# Designing a nanobody against a glycine zipper 2TM protein

The target is a glycine zipper 2TM domain-containing protein from Bacillales.

Target sequence: MLDESNTDSLDHKVSTLSKGCGKNGHNVYWWGYNLYFDCNETRSLYQSFKAGGGATSGIAAISRFIPVPPTQLASAIAGVIGGGLVGFGQMIQDEHEGHGVRIRFTGLGYAAVPSGVFPQ

Starting nanobody, numbered sequentially rather than by an antibody scheme: EVQLLESGGGLVQPGGSLRLSCAASGRISSSYALAWFRQAPGKERELVSEIVARGITNYADSVKGRFTISRDNSKNTLYLQMNSLKPEDTAVYYCNAVDLRRENPEEYWGQGTLVTVSS

Every structure and binding outcome here is a model's prediction, and none has been measured in the lab.

## CDR3 and CDR2 at the target's Trp30 and Val80

What does N96L do to the binder's CDR3 loop, where Asn96 rests against the target's Trp30? Predicted affinity rises, and this candidate becomes the incumbent, the best design so far and the base for further changes. Leu96 lies against the same tryptophan, and the binder's Asn104 gains a hydrogen bond to the target's Tyr29. A hydrocarbon side chain probably suits the broad indole ring better than a polar amide, which is costly to take out of water.

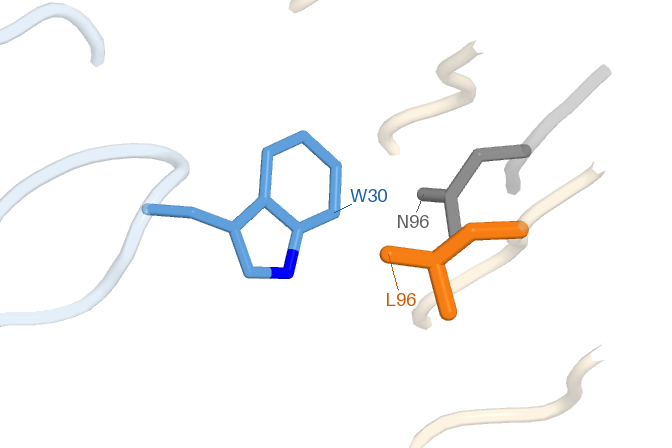
N96L beside the target's Trp30, with the old side chain in gray, the new one in orange and the target in blue. Each close-up shows one of several predicted models, with close polar atoms joined by dashes; the text follows the consensus of the predictions, so the two can differ.

How about R54A in CDR2, where Arg54 only grazes the target's Val80? The model finds binding about as likely as before, so the incumbent keeps its arginine. Ala54 makes no lasting contact with the target, which suggests that the long side chain contributes little in this design.

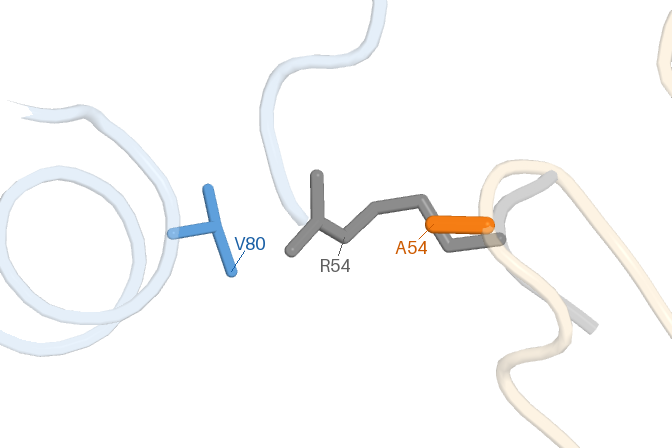
R54A near the target's Val80.

What comes of E107L, which replaces a CDR3 glutamate that hydrogen-bonds to the target's Trp30? Predicted affinity falls sharply. The model cannot place this candidate on the target with confidence, so it has no reliable contacts to inspect. Leucine's side chain cannot accept a hydrogen bond from the indole NH, and losing that polar partner may be the cause.

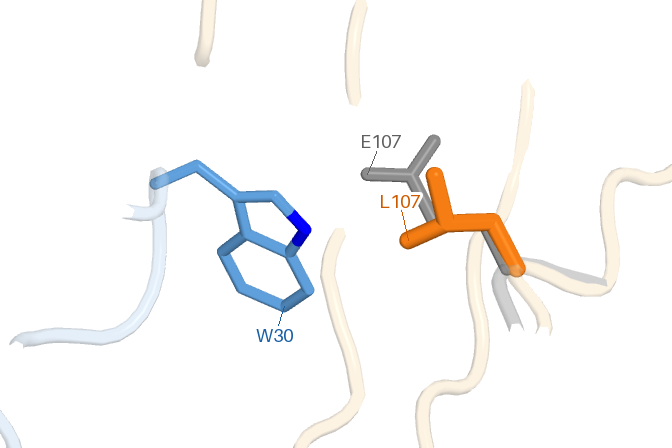
E107L laid onto the earlier design's pose, next to the target's Trp30.

## CDR3 at the target's Tyr29, Trp31 and Arg104

The binder's Asn104 hydrogen-bonds to the target's Tyr29, so what happens with N104D? The change is predicted to stabilize the complex, and it joins N96L in the incumbent. Asp104 keeps the hydrogen bond and also settles against the tyrosine, while the neighboring binder residue Glu103 gains a salt bridge to the target's Arg102. Aspartate has nearly the shape of asparagine, and its charged carboxylate may be a better acceptor for the tyrosine hydroxyl.

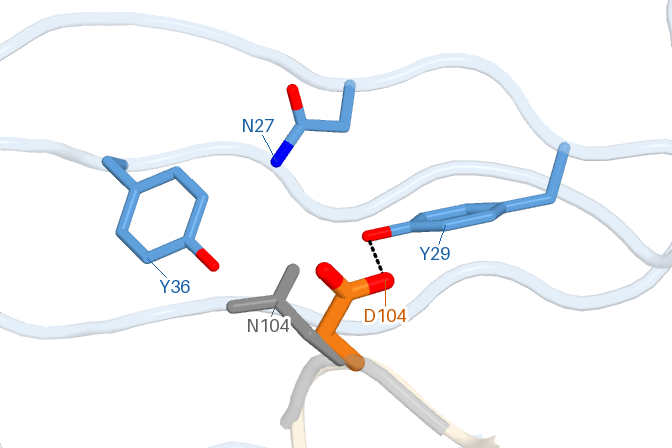
N104D among the target's Asn27, Tyr29 and Tyr36.

What about L100W, at a leucine that leans on the target's Trp31 and forms a backbone hydrogen bond with its Arg104? By the model, this candidate is far less likely to bind. No dependable pose emerges. One plausible reading is that the bulky indole cannot fit while the loop stays close enough to make its backbone bond.

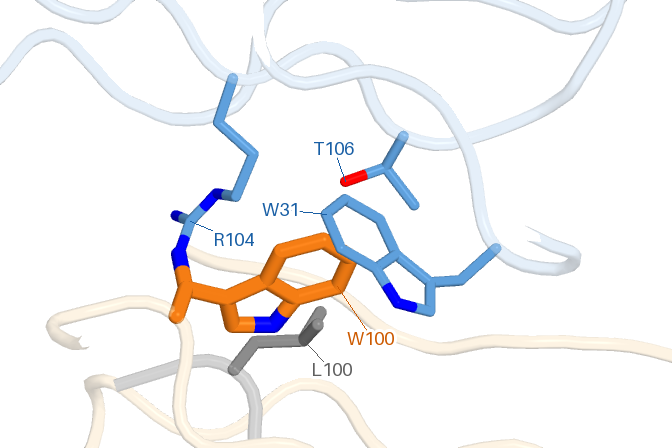
L100W with the target's Trp31, Arg104 and Thr106.

How does L100D fare, putting a small acid in place of that leucine by the target's Trp31 and Arg104? It is predicted to destabilize the complex severely, and the binder's position becomes uncertain. Aspartate could in principle pair with the arginine, but it probably gives up nonpolar contact with the tryptophan and leaves a charge poorly exposed to water.

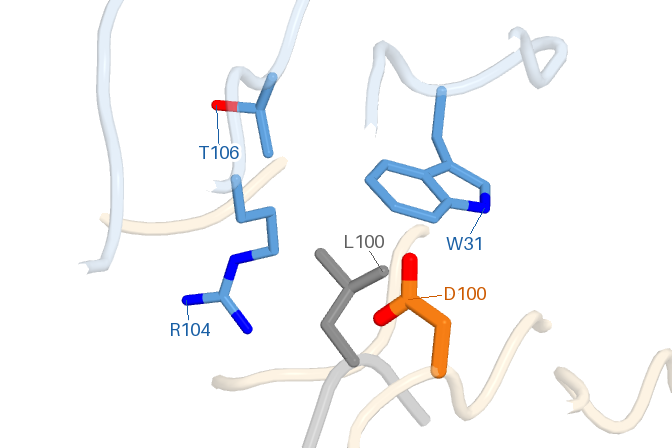
L100D overlaid on the earlier design's pose, with the target's Trp31, Arg104 and Thr106.

## CDR1 and CDR3 along the target's aromatic loop

In CDR1, Ala33 sits against the target's Trp30, so what does A33V bring? Predicted affinity falls a long way, and the model finds no convincing arrangement for the pair. Valine adds only two methyl groups, but they branch close to the backbone, where there may be no spare room.

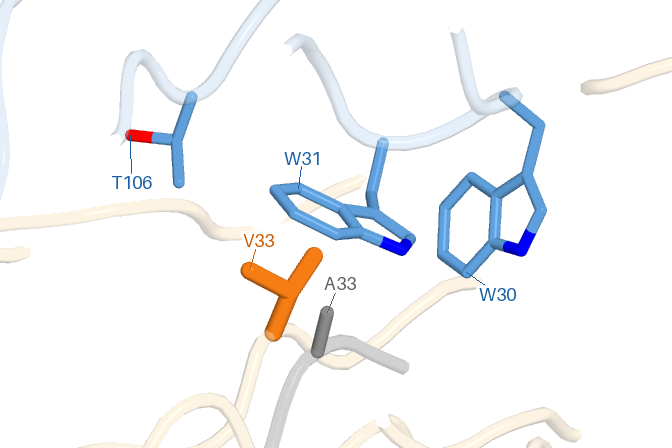
A33V beside the target's Trp30, Trp31 and Thr106.

What if L96R puts arginine where the binder's Leu96 meets the target's Trp30? Binding becomes much less likely in the model, with no trustworthy pose. Arginine can stack on tryptophan when the geometry allows. Here its length and charge are probably hard to accommodate in a spot that suits a compact nonpolar group.

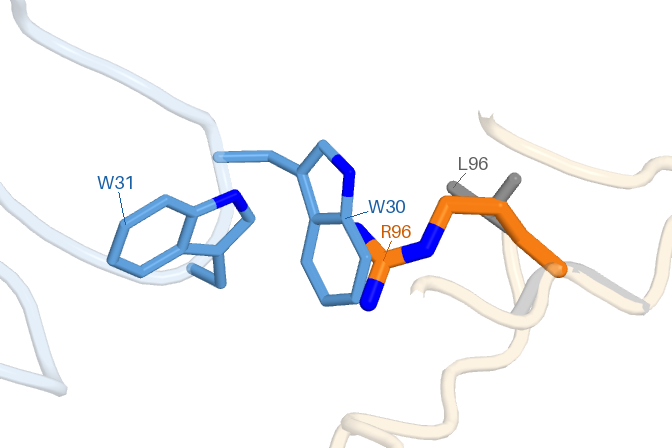
L96R placed on the earlier design's pose, by the target's Trp30 and Trp31.

The binder's Val98 touches both Trp30 and Trp31 of the target, so how does V98Y do? The change is predicted to destabilize the complex greatly, leaving the binding geometry unresolved. An aromatic ring needs space and the proper angle to stack with others, and this tyrosine may simply crowd the tryptophans.

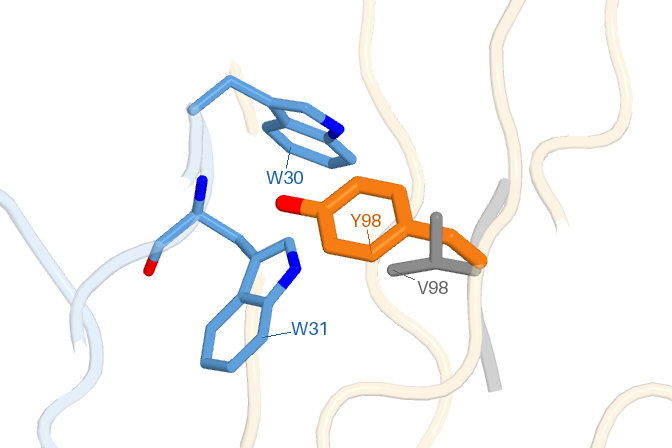
V98Y superimposed on the earlier design's pose, with the target's Trp30 and Trp31.

What follows from D104I, given that Asp104 both lies against the target's Tyr29 and hydrogen-bonds to it? A steep fall in predicted affinity follows, and the model is unsure where the binder sits. Isoleucine could offer the ring a nonpolar surface, but its side chain cannot hydrogen-bond. This position seems to need a polar group.

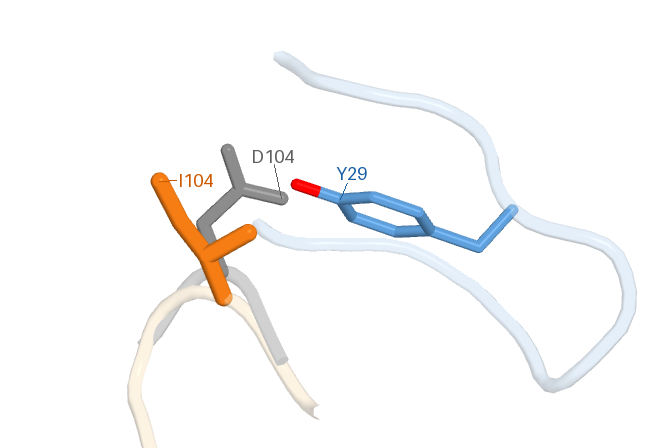
D104I next to the target's Tyr29.

Does L100I make a difference, swapping the leucine at the target's Trp31 and Arg104 for its isomer? It does, as the candidate is far less likely to bind by the model and has no reliable pose. Size and hydrophobicity are nearly unchanged, which points to shape. Branching one carbon nearer the backbone may spoil the fit to the tryptophan or strain the loop.

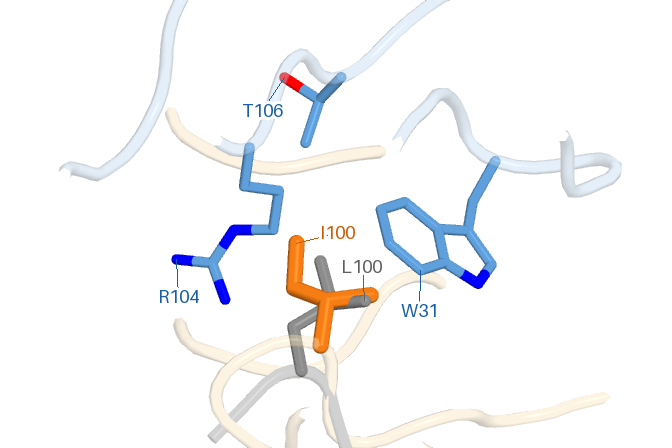
L100I among the target's Trp31, Arg104 and Thr106.

What is the effect of A33R, which sets a long, charged side chain where Ala33 contacts the target's Trp30? Predicted affinity falls heavily, and no clear bound arrangement appears. Together with the valine result, this suggests that the space around the binder's position 33 holds little more than a methyl group.

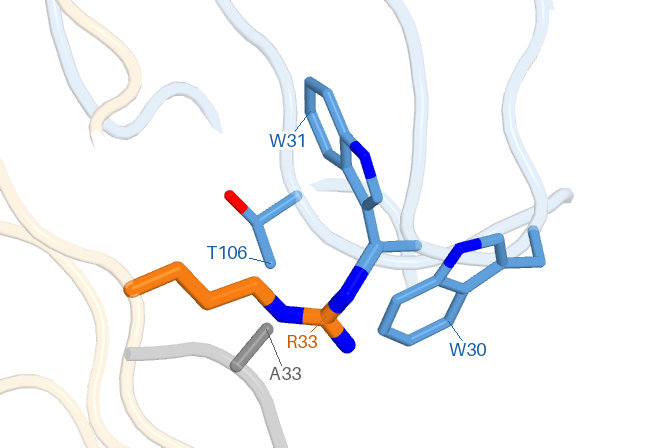
A33R with the target's Trp30, Trp31 and Thr106.

And V98G, which removes the valine side chain lying against the target's Trp30 and Trp31? Predicted affinity rises sharply, and the incumbent now carries N96L/V98G/N104D. Gly98 only brushes Trp30, but the binder's Glu107 now presses against that ring, while its Glu103 loses the salt bridge to the target's Arg102.

These contacts alone do not explain so large a gain. Glycine may let the tryptophans sit closer to the binder, or let CDR3 bend in a way that valine resists. Either idea also fits the poor result with tyrosine.

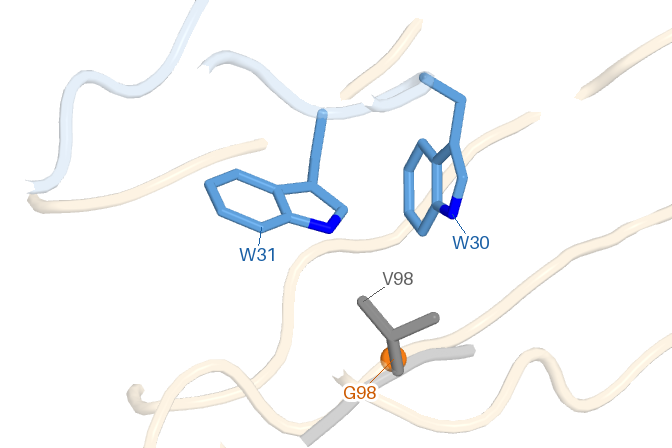
V98G beside the target's Trp30 and Trp31.

## Around the target's Arg104, Trp30 and Tyr29

In this incumbent, Leu100 nestles against the target's Trp31 and Arg104 and keeps its backbone bond to the latter, so what does L100Y do? It is predicted to destabilize the complex badly, and the model cannot settle on a pose. As with tryptophan, the rigid ring probably fits poorly where leucine sits, even with glycine nearby at the binder's position 98.

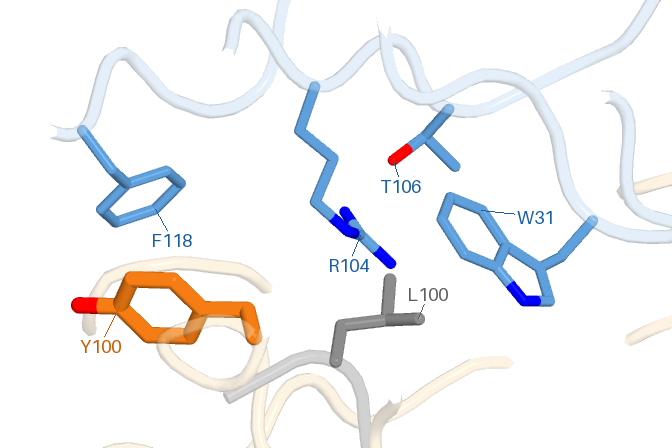
L100Y with the target's Trp31, Arg104, Thr106 and Phe118.

How does A33D turn out, now that Ala33 touches both Trp30 and Trp31 of the target? The model rates this candidate much less likely to bind and gives it no credible placement. Aspartate is larger than alanine, like the other replacements here, and burying its charge against two indole rings would probably add to the cost.

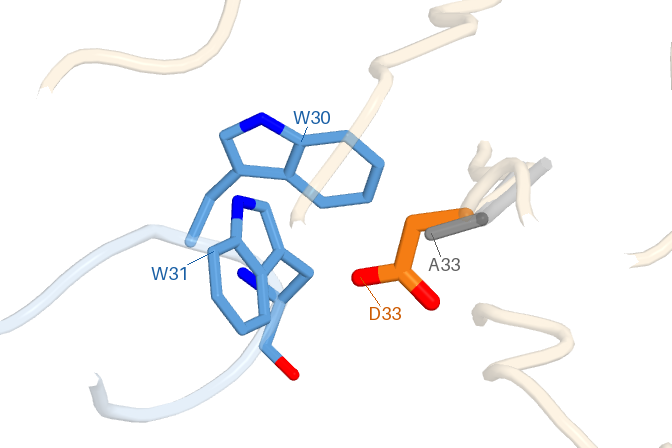
A33D laid over the earlier design's pose, near the target's Trp30 and Trp31.

What happens when L96N restores the original asparagine in place of the leucine on the target's Trp30? Predicted affinity falls steeply, with no dependable pose. The direction agrees with the earlier gain from leucine, but the effect is larger. Since the starting design does dock with Asn96 in the model, the altered loop may have come to rely more on this nonpolar contact.

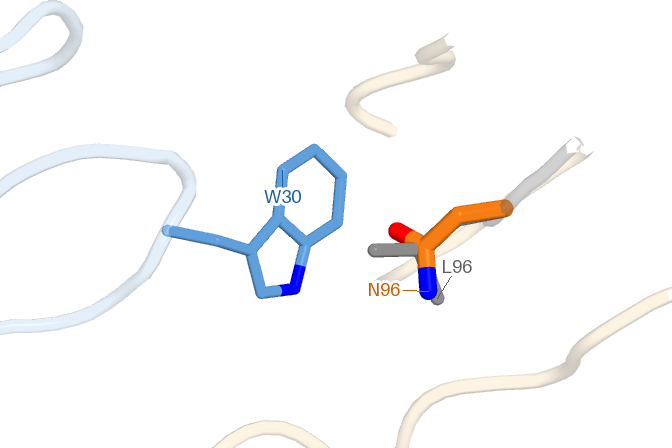
L96N mapped onto the earlier design's pose, beside the target's Trp30.

What of L100F, which offers the target's Trp31 and Arg104 a plain phenyl ring in place of the leucine they touch? By the model, binding is far less likely, and the structure of the complex is uncertain. Phenylalanine lacks tyrosine's hydroxyl and fares similarly, so the likely trouble is the size and flat shape of the ring.

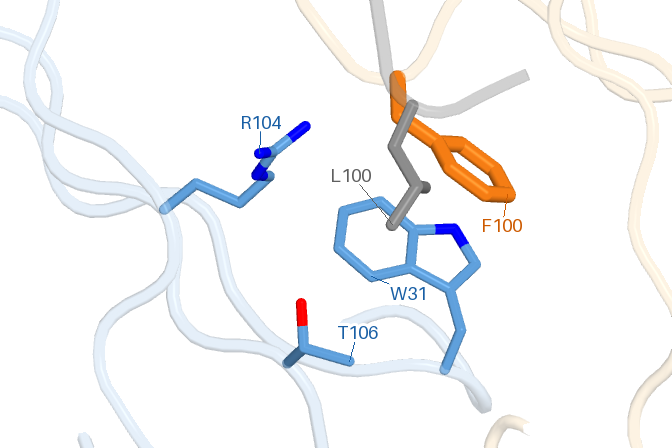
L100F by the target's Trp31, Arg104 and Thr106.

How does the complex respond to D104K, reversing the charge of the aspartate that touches and hydrogen-bonds to the target's Tyr29? Predicted affinity falls, though less drastically than with isoleucine, and the incumbent stands. Lys104 only skims the tyrosine, and a new contact between the binder's Ile56 and the target's Val113 does not make up the difference. Lysine is polar but probably too long to reproduce the hydrogen bond that asparagine and aspartate make.

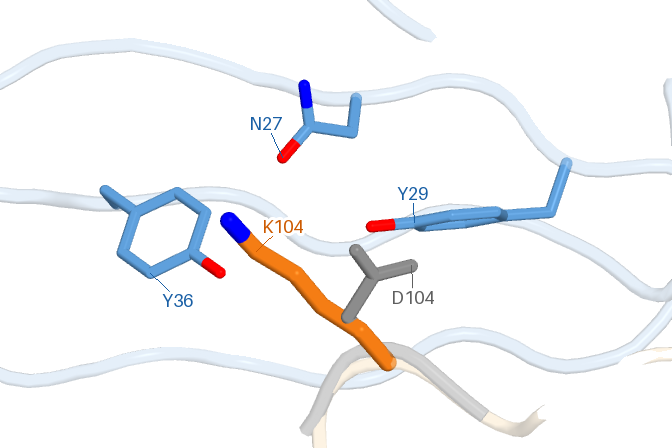
D104K among the target's Asn27, Tyr29 and Tyr36.

## The whole interface

The best design overall carries N96L/V98G/N104D. Its predicted affinity is far above that of the starting nanobody, and the model is moderately confident in its interface.

Final sequence: EVQLLESGGGLVQPGGSLRLSCAASGRISSSYALAWFRQAPGKERELVSEIVARGITNYADSVKGRFTISRDNSKNTLYLQMNSLKPEDTAVYYCLAGDLRREDPEEYWGQGTLVTVSS

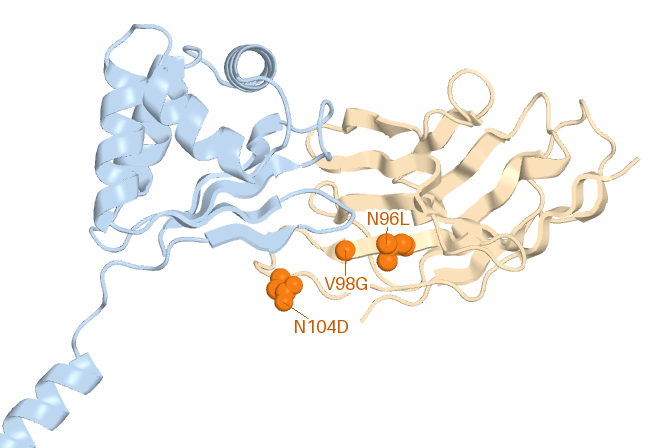
The final complex, with the target in pale blue, the binder in pale orange and the side chains that differ from the start as orange spheres.

The predictions favor a binder that fits closely around the target's Trp30 and Trp31. The binder's Ala33, Leu96 and Glu107 meet Trp30 along with framework residues Ala35 and Phe37, while its Ala33, Leu100 and Pro105 meet Trp31. Among the residues tried, the model prefers a small alanine at 33, a nonpolar leucine at 96 and glycine at 98. At 100 it prefers leucine to all five alternatives, apparently for its particular shape.

Around that core, the predictions favor polar side chains on the binder: a short hydrogen-bond acceptor, best of all aspartate, at 104 for the target's Tyr29, and glutamate over leucine at 107. The binder's Glu103 reaches the target's Asn34, Tyr36 and Arg102, and its Val52 and Ala53 touch the target's Thr106, though no candidate tests these positions. The binder's Arg54 ends up against the target's Val80 and hydrogen-bonded to its backbone, but replacing it makes little difference in an earlier design.

What the predictions disfavor on the binder is extra bulk at 33 or 98, asparagine or arginine at 96, an aromatic, acidic or beta-branched residue at 100, and isoleucine or lysine at 104. Although this face of the target is rich in aromatic rings, every ring added to the binder lowers predicted affinity, and the largest predicted gain comes from taking a side chain away.